# Side-chain swaps in a nanobody against an LprI domain protein

The target is the lysozyme inhibitor LprI N-terminal domain-containing protein from Methyloceanibacter methanicus.

Target sequence: MLIVAWLLSLSVLSANADPEDGPDRLEAANKVIKKKSEELRTRCLENPDIYLPSDAPDYLQGELYERFCWCYGVNSARMGMAELIRKGADGVKSVRTADRYAHAKCYQQAVELGKQQ

Starting nanobody, numbered sequentially along the chain: QVQLQESGGGLVQAGGSLRLSCAASGSISDFDLMGWYRQAPGKEREFVAAILVGFLTNYADSVKGRFTISRDNAKNTVYLQMNSLKPEDTAVYYCAVIYSDDGGTEYWGQGTQVTVSS

In silico complex, binder last:
């Protein structure tokens, strides 16, 4: 599982931190990211007919599909949190856009990996 | 559709405290914003406090240090602890949720009256 630089950079949290933000807030953010990532991954694993486009290659199944869902869950959670930290209330509207980007990125990576097998 | 129900309002003397609650009928995720707004007679509705992910909080300057927002996602409930109340805090307090999954749709409660007497 690769960490996406967009979402979990400590420098993003530190650079945008209010003076009242401390190590406890970073730890809290990481716990929420983990929880959200696990929720998204589980939903993805349970619903391939929702998360795969109708023209997806037949090889996107089994372990390759599981890798796709892991990638998607982590990236969406991390990018969504980054939007919330940077923008607060305005970032809530960006969460859906971050989710769609994470899905598209991870889908393309899974397609490319499957071509090598 | 989310339905929001506020409670805990009432009459209190200046310097006193109240705790407002807002229960949501549907699921509220950590990435959804929950907040409080208020409206005094003859004035526009104004922002009071908001919370995201249980720790990202924002307050209007007029309530900073006196009000504390919190949420309990297991109960789909947001709270507003109001201390050191002033007559200027008299208003109808509205709960709001901004839902992240649908691009930011806002849902509002019907409001609860808070009256602070001198």
């Amino acid at each position: 599982m690769l960490i996406v630089a967009w979402l979990l950079s400590l420098s993003v949290l530190s650079a945008n931190a209010d003076p009242e933000d401390g190590p406890d807030r970073l730890e809290a953010a990481n716990k929420v990211i983990k929880k959200k990532s696990e929720e998204l991954r589980t939903r993805c694993l349970e619903n391939p007919d929702i998360y795969l486009p109708s023209d997806a290659p037949d090889y996107l199944q089994g372990e390759l599909y599981e890798r796709f869902c892991w990638c998607y869950g982590v990236n969406s959670a991390r990018m969504g949190m980054a939007e919330l930290i940077r923008k607060g209330a305005d970032g809530v509207k960006s969460v859906r856009t971050a989710d769609r980007y994470a899905h598209a990125k991870c889908y393309q990576q899974a397609v490319e990996l499957g071509k090598q097998q | 559709q989310v339905q929001l129900q506020e409670s805990g309002g009432g009459l209190v003397q200046a310097g006193g405290s109240l705790r407002l609650s807002c229960a949501a009928s549907g699921s509220i995720s950590d990435f959804d914003l929950m907040g409080w707004y208020r409206q005094a007679p003859g004035k526009e509705r104004e922002f009071v406090a908001a919370i995201l992910v249980g720790f990202l909080t924002n307050y209007a300057d007029s309530v900073k240090g006196r009000f504390t927002i919190s949420r309990d996602n297991a109960k789909n409930t947001v709270y507003l602890q109001m201390n050191s109340l002033k007559p200027e805090d008299t208003a109808v307090y509205y709960c709001a949720v901004i839902y992240s999954d649908d691009g930011g749709t806002e849902y509002w409660g019907q409001g609860t009256q808070v009256t602070v007497s001198s």

All structures and binding changes here are computed predictions, and none has been checked by experiment.

## F31M

In the first parent, the starting nanobody, F31 of CDR1 nestles among target V32, K36, A77, G80, M81, L84 and V95. Modeling suggests that swapping it for methionine loosens binding. The variant has no reliable placement on the target. Methionine is also hydrophobic, but a flexible chain probably fills this broad pocket less well than a flat ring.

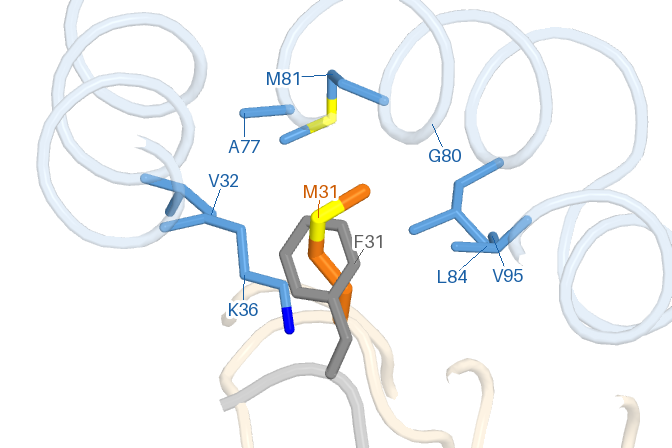
F31M among target V32, K36, A77, G80, M81, L84 and V95, with the old side chain gray, the new one orange and target residues blue. Dashes in these pictures mark polar contacts in a single prediction; only those that persist from model to model count as bonds in the text.

## S100M

The binder's S100, in CDR3, rests against target V95. The S100M variant is predicted to be a weaker binder than the parent. Its position is uncertain, so new contacts cannot be assigned. There may be little room for anything longer than serine.

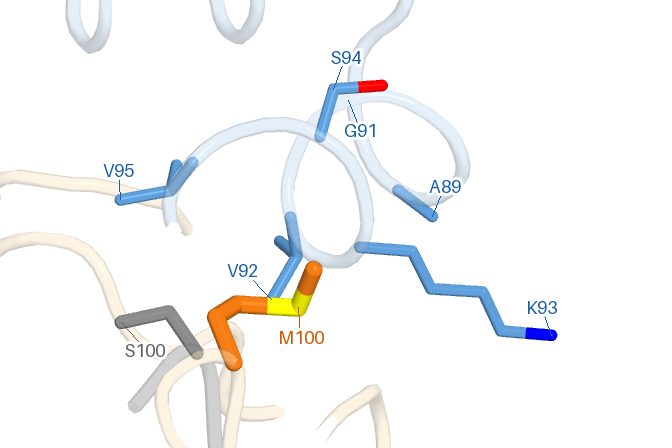
S100M overlaid on the parent's pose, near target A89, V92 and V95.

## L33I

This swap replaces the CDR1 leucine that touches target A89 with its isomer. The predicted effect is reduced binding, and no dependable complex emerges. Isoleucine branches closer to the backbone, so shape may matter here as well as hydrophobicity.

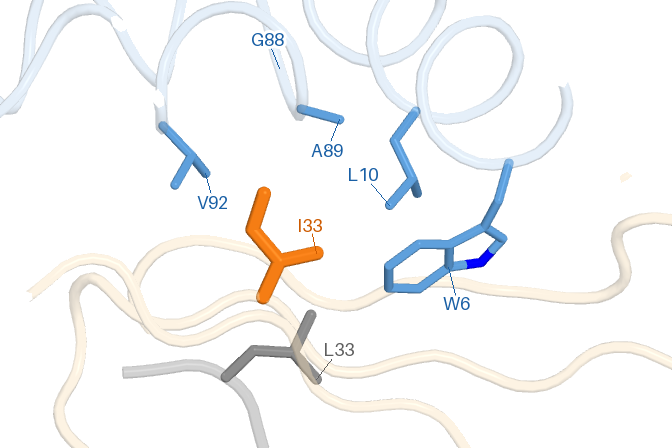
L33I with target W6, L10, G88, A89 and V92.

## D30N

The binder's D30, in CDR1, lies against target V32 and forms a salt bridge with target K35. The model suggests that asparagine here loosens binding. The variant's docking is unresolved, but asparagine keeps roughly the same shape without the charge, which points to the lost salt bridge.

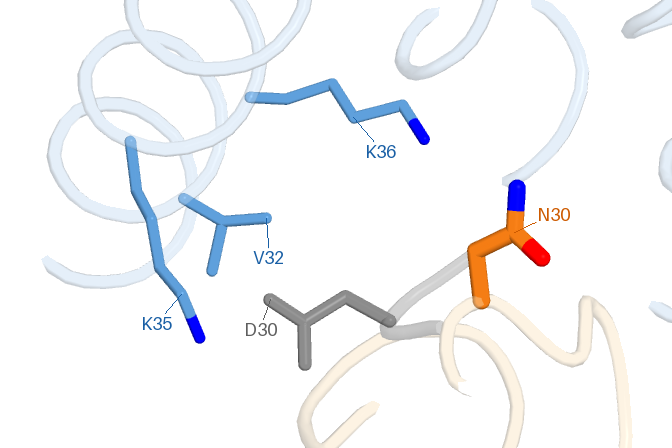
D30N overlaid on the parent's pose, beside target V32, K35 and K36.

## F31Q

Glutamine now replaces the binder's F31, the ring in the pocket lined by target A77, M81, L84 and their neighbors. This variant is expected to bind more weakly than the parent, and it finds no convincing fit. A polar amide is costly to bury, and with methionine also falling short, the pocket seems to prefer the ring.

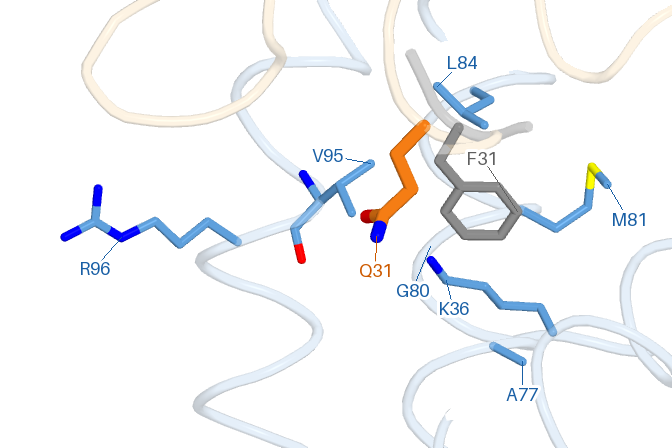
F31Q overlaid on the parent's pose, with target K36, A77, M81, L84 and V95.

## L33F/V53L/I98D

Three hydrophobic binder residues change together: L33 on target A89, V53 of CDR2 on target V32 and M81, and I98 of CDR3 on target V92. The prediction is reduced binding, with no trustworthy arrangement of the complex. The larger side chains could crowd the interface, and aspartate is a poor partner for valine, but the effects cannot be separated.

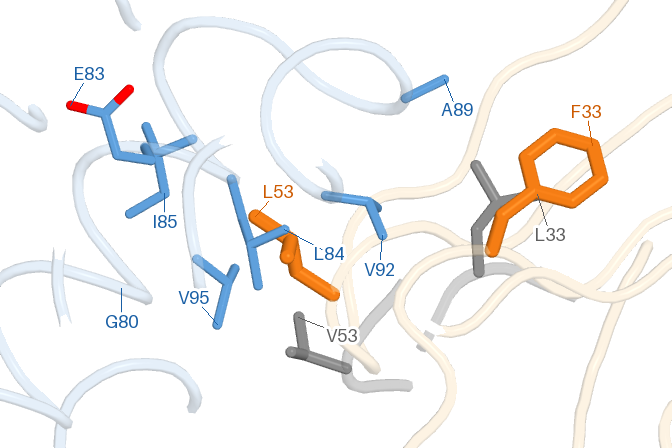
V53L and L33F overlaid on the parent's pose, near target L84, I85, A89 and V92.

## F55G

The binder's F55, in CDR2, covers target A28, A29 and M81. Modeling indicates that glycine here loosens binding. The variant does not settle into a clear position. Removing the ring probably uncovers this hydrophobic patch and may make the loop more flexible. The starting nanobody remains the parent.

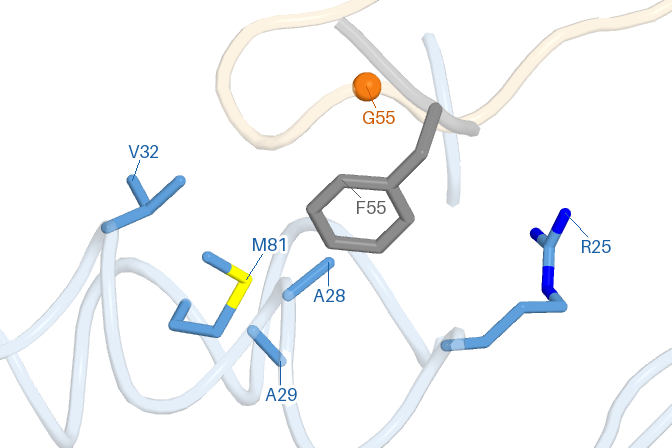
F55G overlaid on the parent's pose, with target R25, A28, A29, V32 and M81.

## S29D/L52F/N58Y

In the parent, S29 of CDR1 grazes target K36. In CDR2, L52 contacts target L84, G88 and V92, while N58 has no lasting partner. The triple variant is predicted to be a far stronger binder and becomes the parent.

Its F52 lies against target L84, A89 and V92. Its Y58 rests on target G88 and hydrogen-bonds to the backbone of target L84, while its D29 makes no persistent contact. Elsewhere, the binder's framework F47 meets target A89, and its E106 forms a salt bridge with target K93. Small glycine and alanine residues plausibly let rings approach closely, though no single swap can be credited.

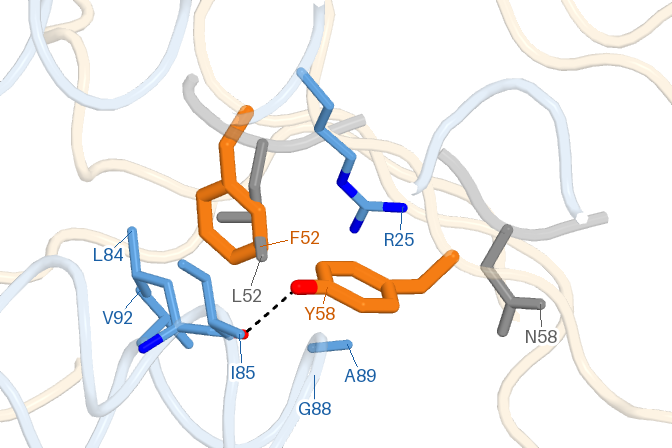
L52F and N58Y with target R25, L84, I85, G88, A89 and V92.

## S100D

Aspartate replaces the binder's S100, which still sits on target V95. The predicted result is a large drop in binding, and the complex is poorly defined. Charge against a hydrophobic residue is usually unfavorable, but since methionine also fared worse, a need for a small side chain could explain both results.

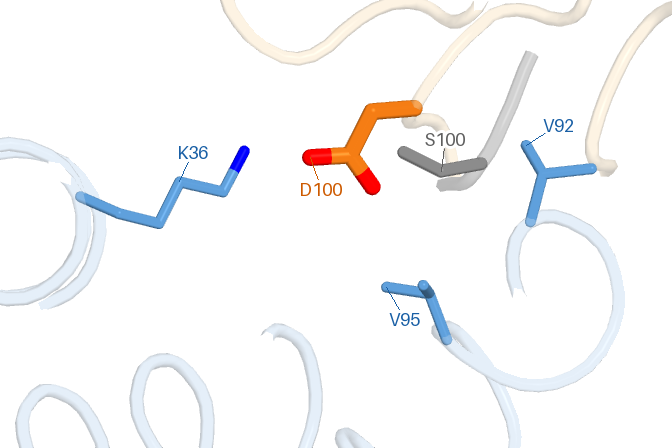
S100D overlaid on the parent's pose, near target K36, V92 and V95.

## Y99R

The binder's Y99, in CDR3, only brushes target V92. The modeled complex suggests that arginine here tightens binding, and the swap is carried forward. Arginine makes just as little contact, but neighboring binder S100 gains a backbone-to-backbone hydrogen bond with target R96. The benefit may be indirect, through the way the loop sits.

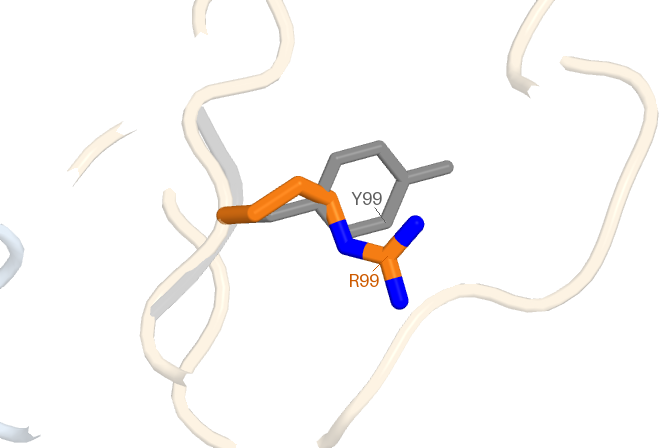
Y99R, with no target residue close enough to be drawn.

## D32Y

The binder's D32, in CDR1, makes only glancing contact with target V92. The D32Y variant is predicted to bind far more weakly than the parent and cannot be placed reliably. So light a contact does not explain the loss. Aspartate may support the loop's shape, or tyrosine may be too bulky.

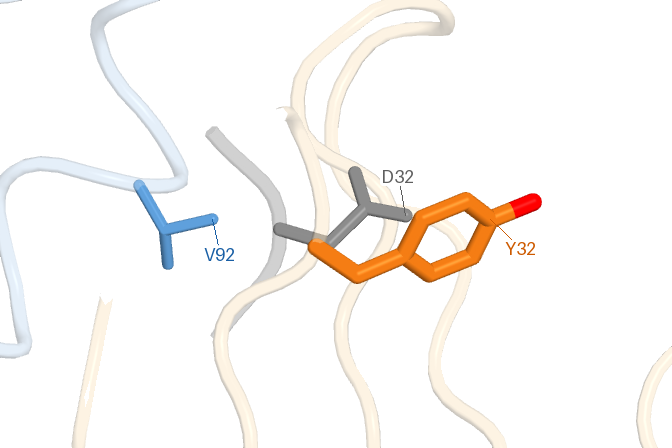
D32Y overlaid on the parent's pose, beside target V92.

## Y58S/D102S/E106R

The binder's Y58 touches target G88 and bonds to the backbone of target L84. In CDR3, D102 skims target R96 and E106 pairs with target K93. Swapping all three is predicted to reduce binding sharply, and no credible complex results. Serine lacks tyrosine's reach, and arginine at 106 would face a like charge. Either could contribute, as could losing the acid at 102.

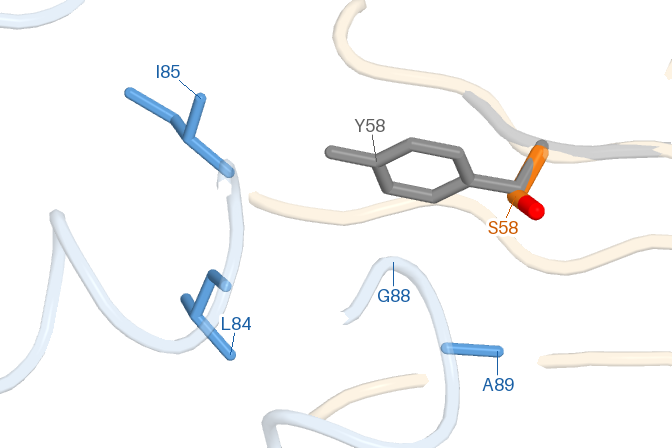
Y58S overlaid on the parent's pose, with target L84, I85, G88 and A89.

## D30N in the current parent

Here the binder's D30 pairs with target K35 but also lies near the like-charged target E39. The model suggests that asparagine loosens binding greatly. N30 only grazes those two residues, and binder F55 loses a backbone hydrogen bond to target R25. Together with the earlier D30N result, this implies that attraction to the lysine outweighs repulsion from the glutamate.

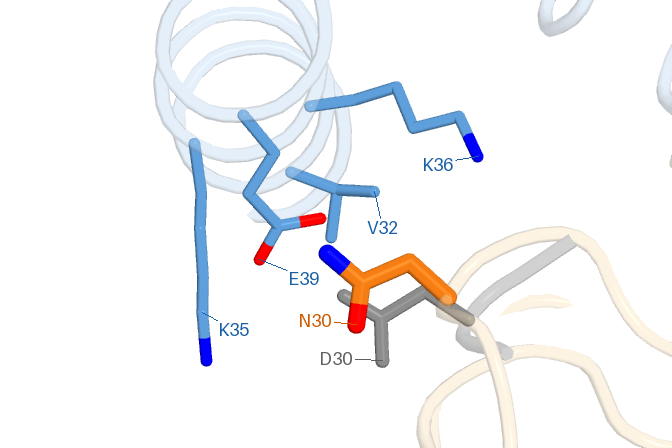
D30N with target V32, K35, K36 and E39.

## V53A

The binder's V53 now leans on target V32. The V53A variant is predicted to be a stronger binder and becomes the parent. Alanine keeps that contact, while binder F55 gains contact with target M81 and gives up its backbone hydrogen bond to target R25. A smaller neighbor may let the ring settle closer. D30N lost the same bond, so that bond alone evidently does not decide the outcome.

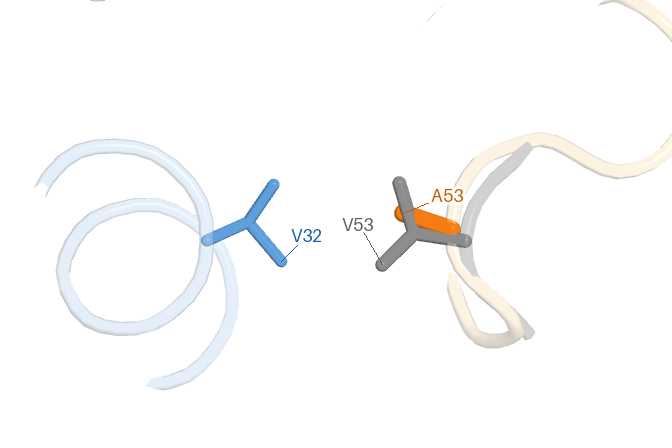
V53A beside target V32, with the old binder overlaid on the new pose.

## D32R

This swap reverses the charge of the binder's D32, at the edge of target V92. The prediction is greatly reduced binding, with no well-defined complex. Again, direct contacts offer no explanation. Tyrosine and arginine both add bulk and remove the acid, so either size or a structural role for aspartate could be responsible.

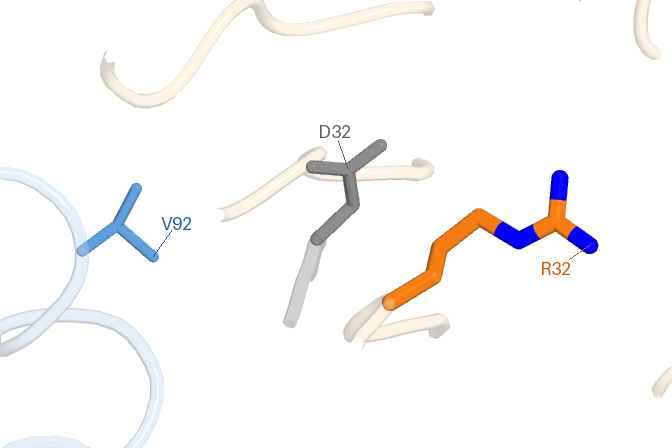
D32R beside target V92.

## F52L/T57R/Y58S

All three swaps are in CDR2. The binder's F52 covers target L84, A89 and V92, its T57 brushes target D18, and its Y58 engages target L84 and G88. Modeling suggests that the combination loosens binding, so the parent stays.

The new R57 forms salt bridges with target D18 and E20, but L52 reaches only target G88 and S58 has no stable partner. Binder A53 leaves target V32, binder S100 loses its bond to target R96, and binder D30 sits near target E39. The salt bridges apparently cannot offset these changes, though T57R alone is untested.

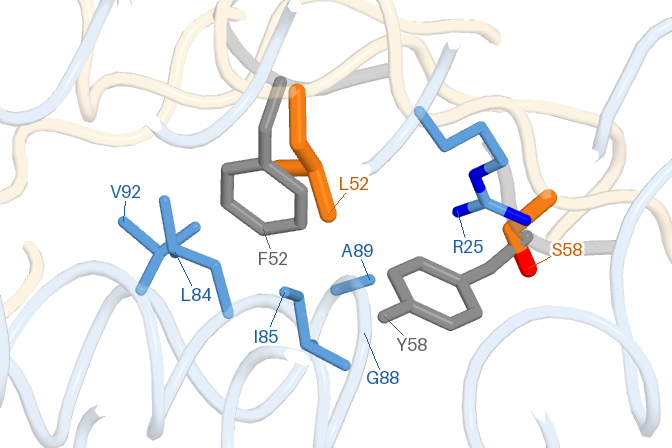
F52L and Y58S with target R25, L84, I85, G88, A89 and V92.

## The resulting design

The best design carries S29D/L52F/V53A/N58Y/Y99R. It is predicted to bind far more strongly than the starting nanobody, and its interface is modeled with confidence.

Final sequence: QVQLQESGGGLVQAGGSLRLSCAASGSIDDFDLMGWYRQAPGKEREFVAAIFAGFLTYYADSVKGRFTISRDNAKNTVYLQMNSLKPEDTAVYYCAVIRSDDGGTEYWGQGTQVTVSS

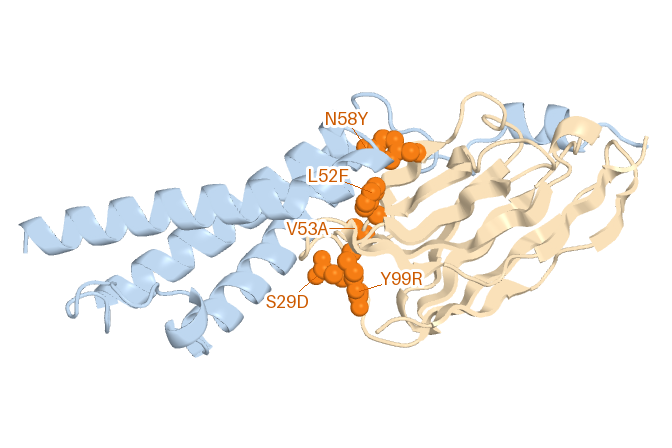
The whole final complex, with the target pale blue, the binder pale orange and side chains that differ from the start as orange spheres.

## What the predictions favor

The predictions favor aromatic rings on the target's hydrophobic helical surface. Binder F31 fills the pocket around target A77, M81 and L84, and binder F55 covers target A28, A29, V32 and M81. Binder F52 and Y58 cover target L84, G88, A89 and V92, although their support comes only from combined swaps. Binder L33, F47, L56 and I98 extend this hydrophobic contact.

Small side chains are favored nearby: alanine at binder 53 against target V32, and serine at binder 100 against target V95. Arginine is preferred to tyrosine at binder 99, probably for an indirect reason.

Around the rim, the models pair binder acids with target lysines: D30 with K35, E106 with K93 and, in the final complex, D29 with K36, despite nearby target E39. Only D30 is tested on its own.

The predictions argue against removing the rings, neutralizing binder D30, replacing binder L33 with isoleucine, or enlarging binder S100. They also disfavor bulky replacements for binder D32, even though it makes so little contact with the target.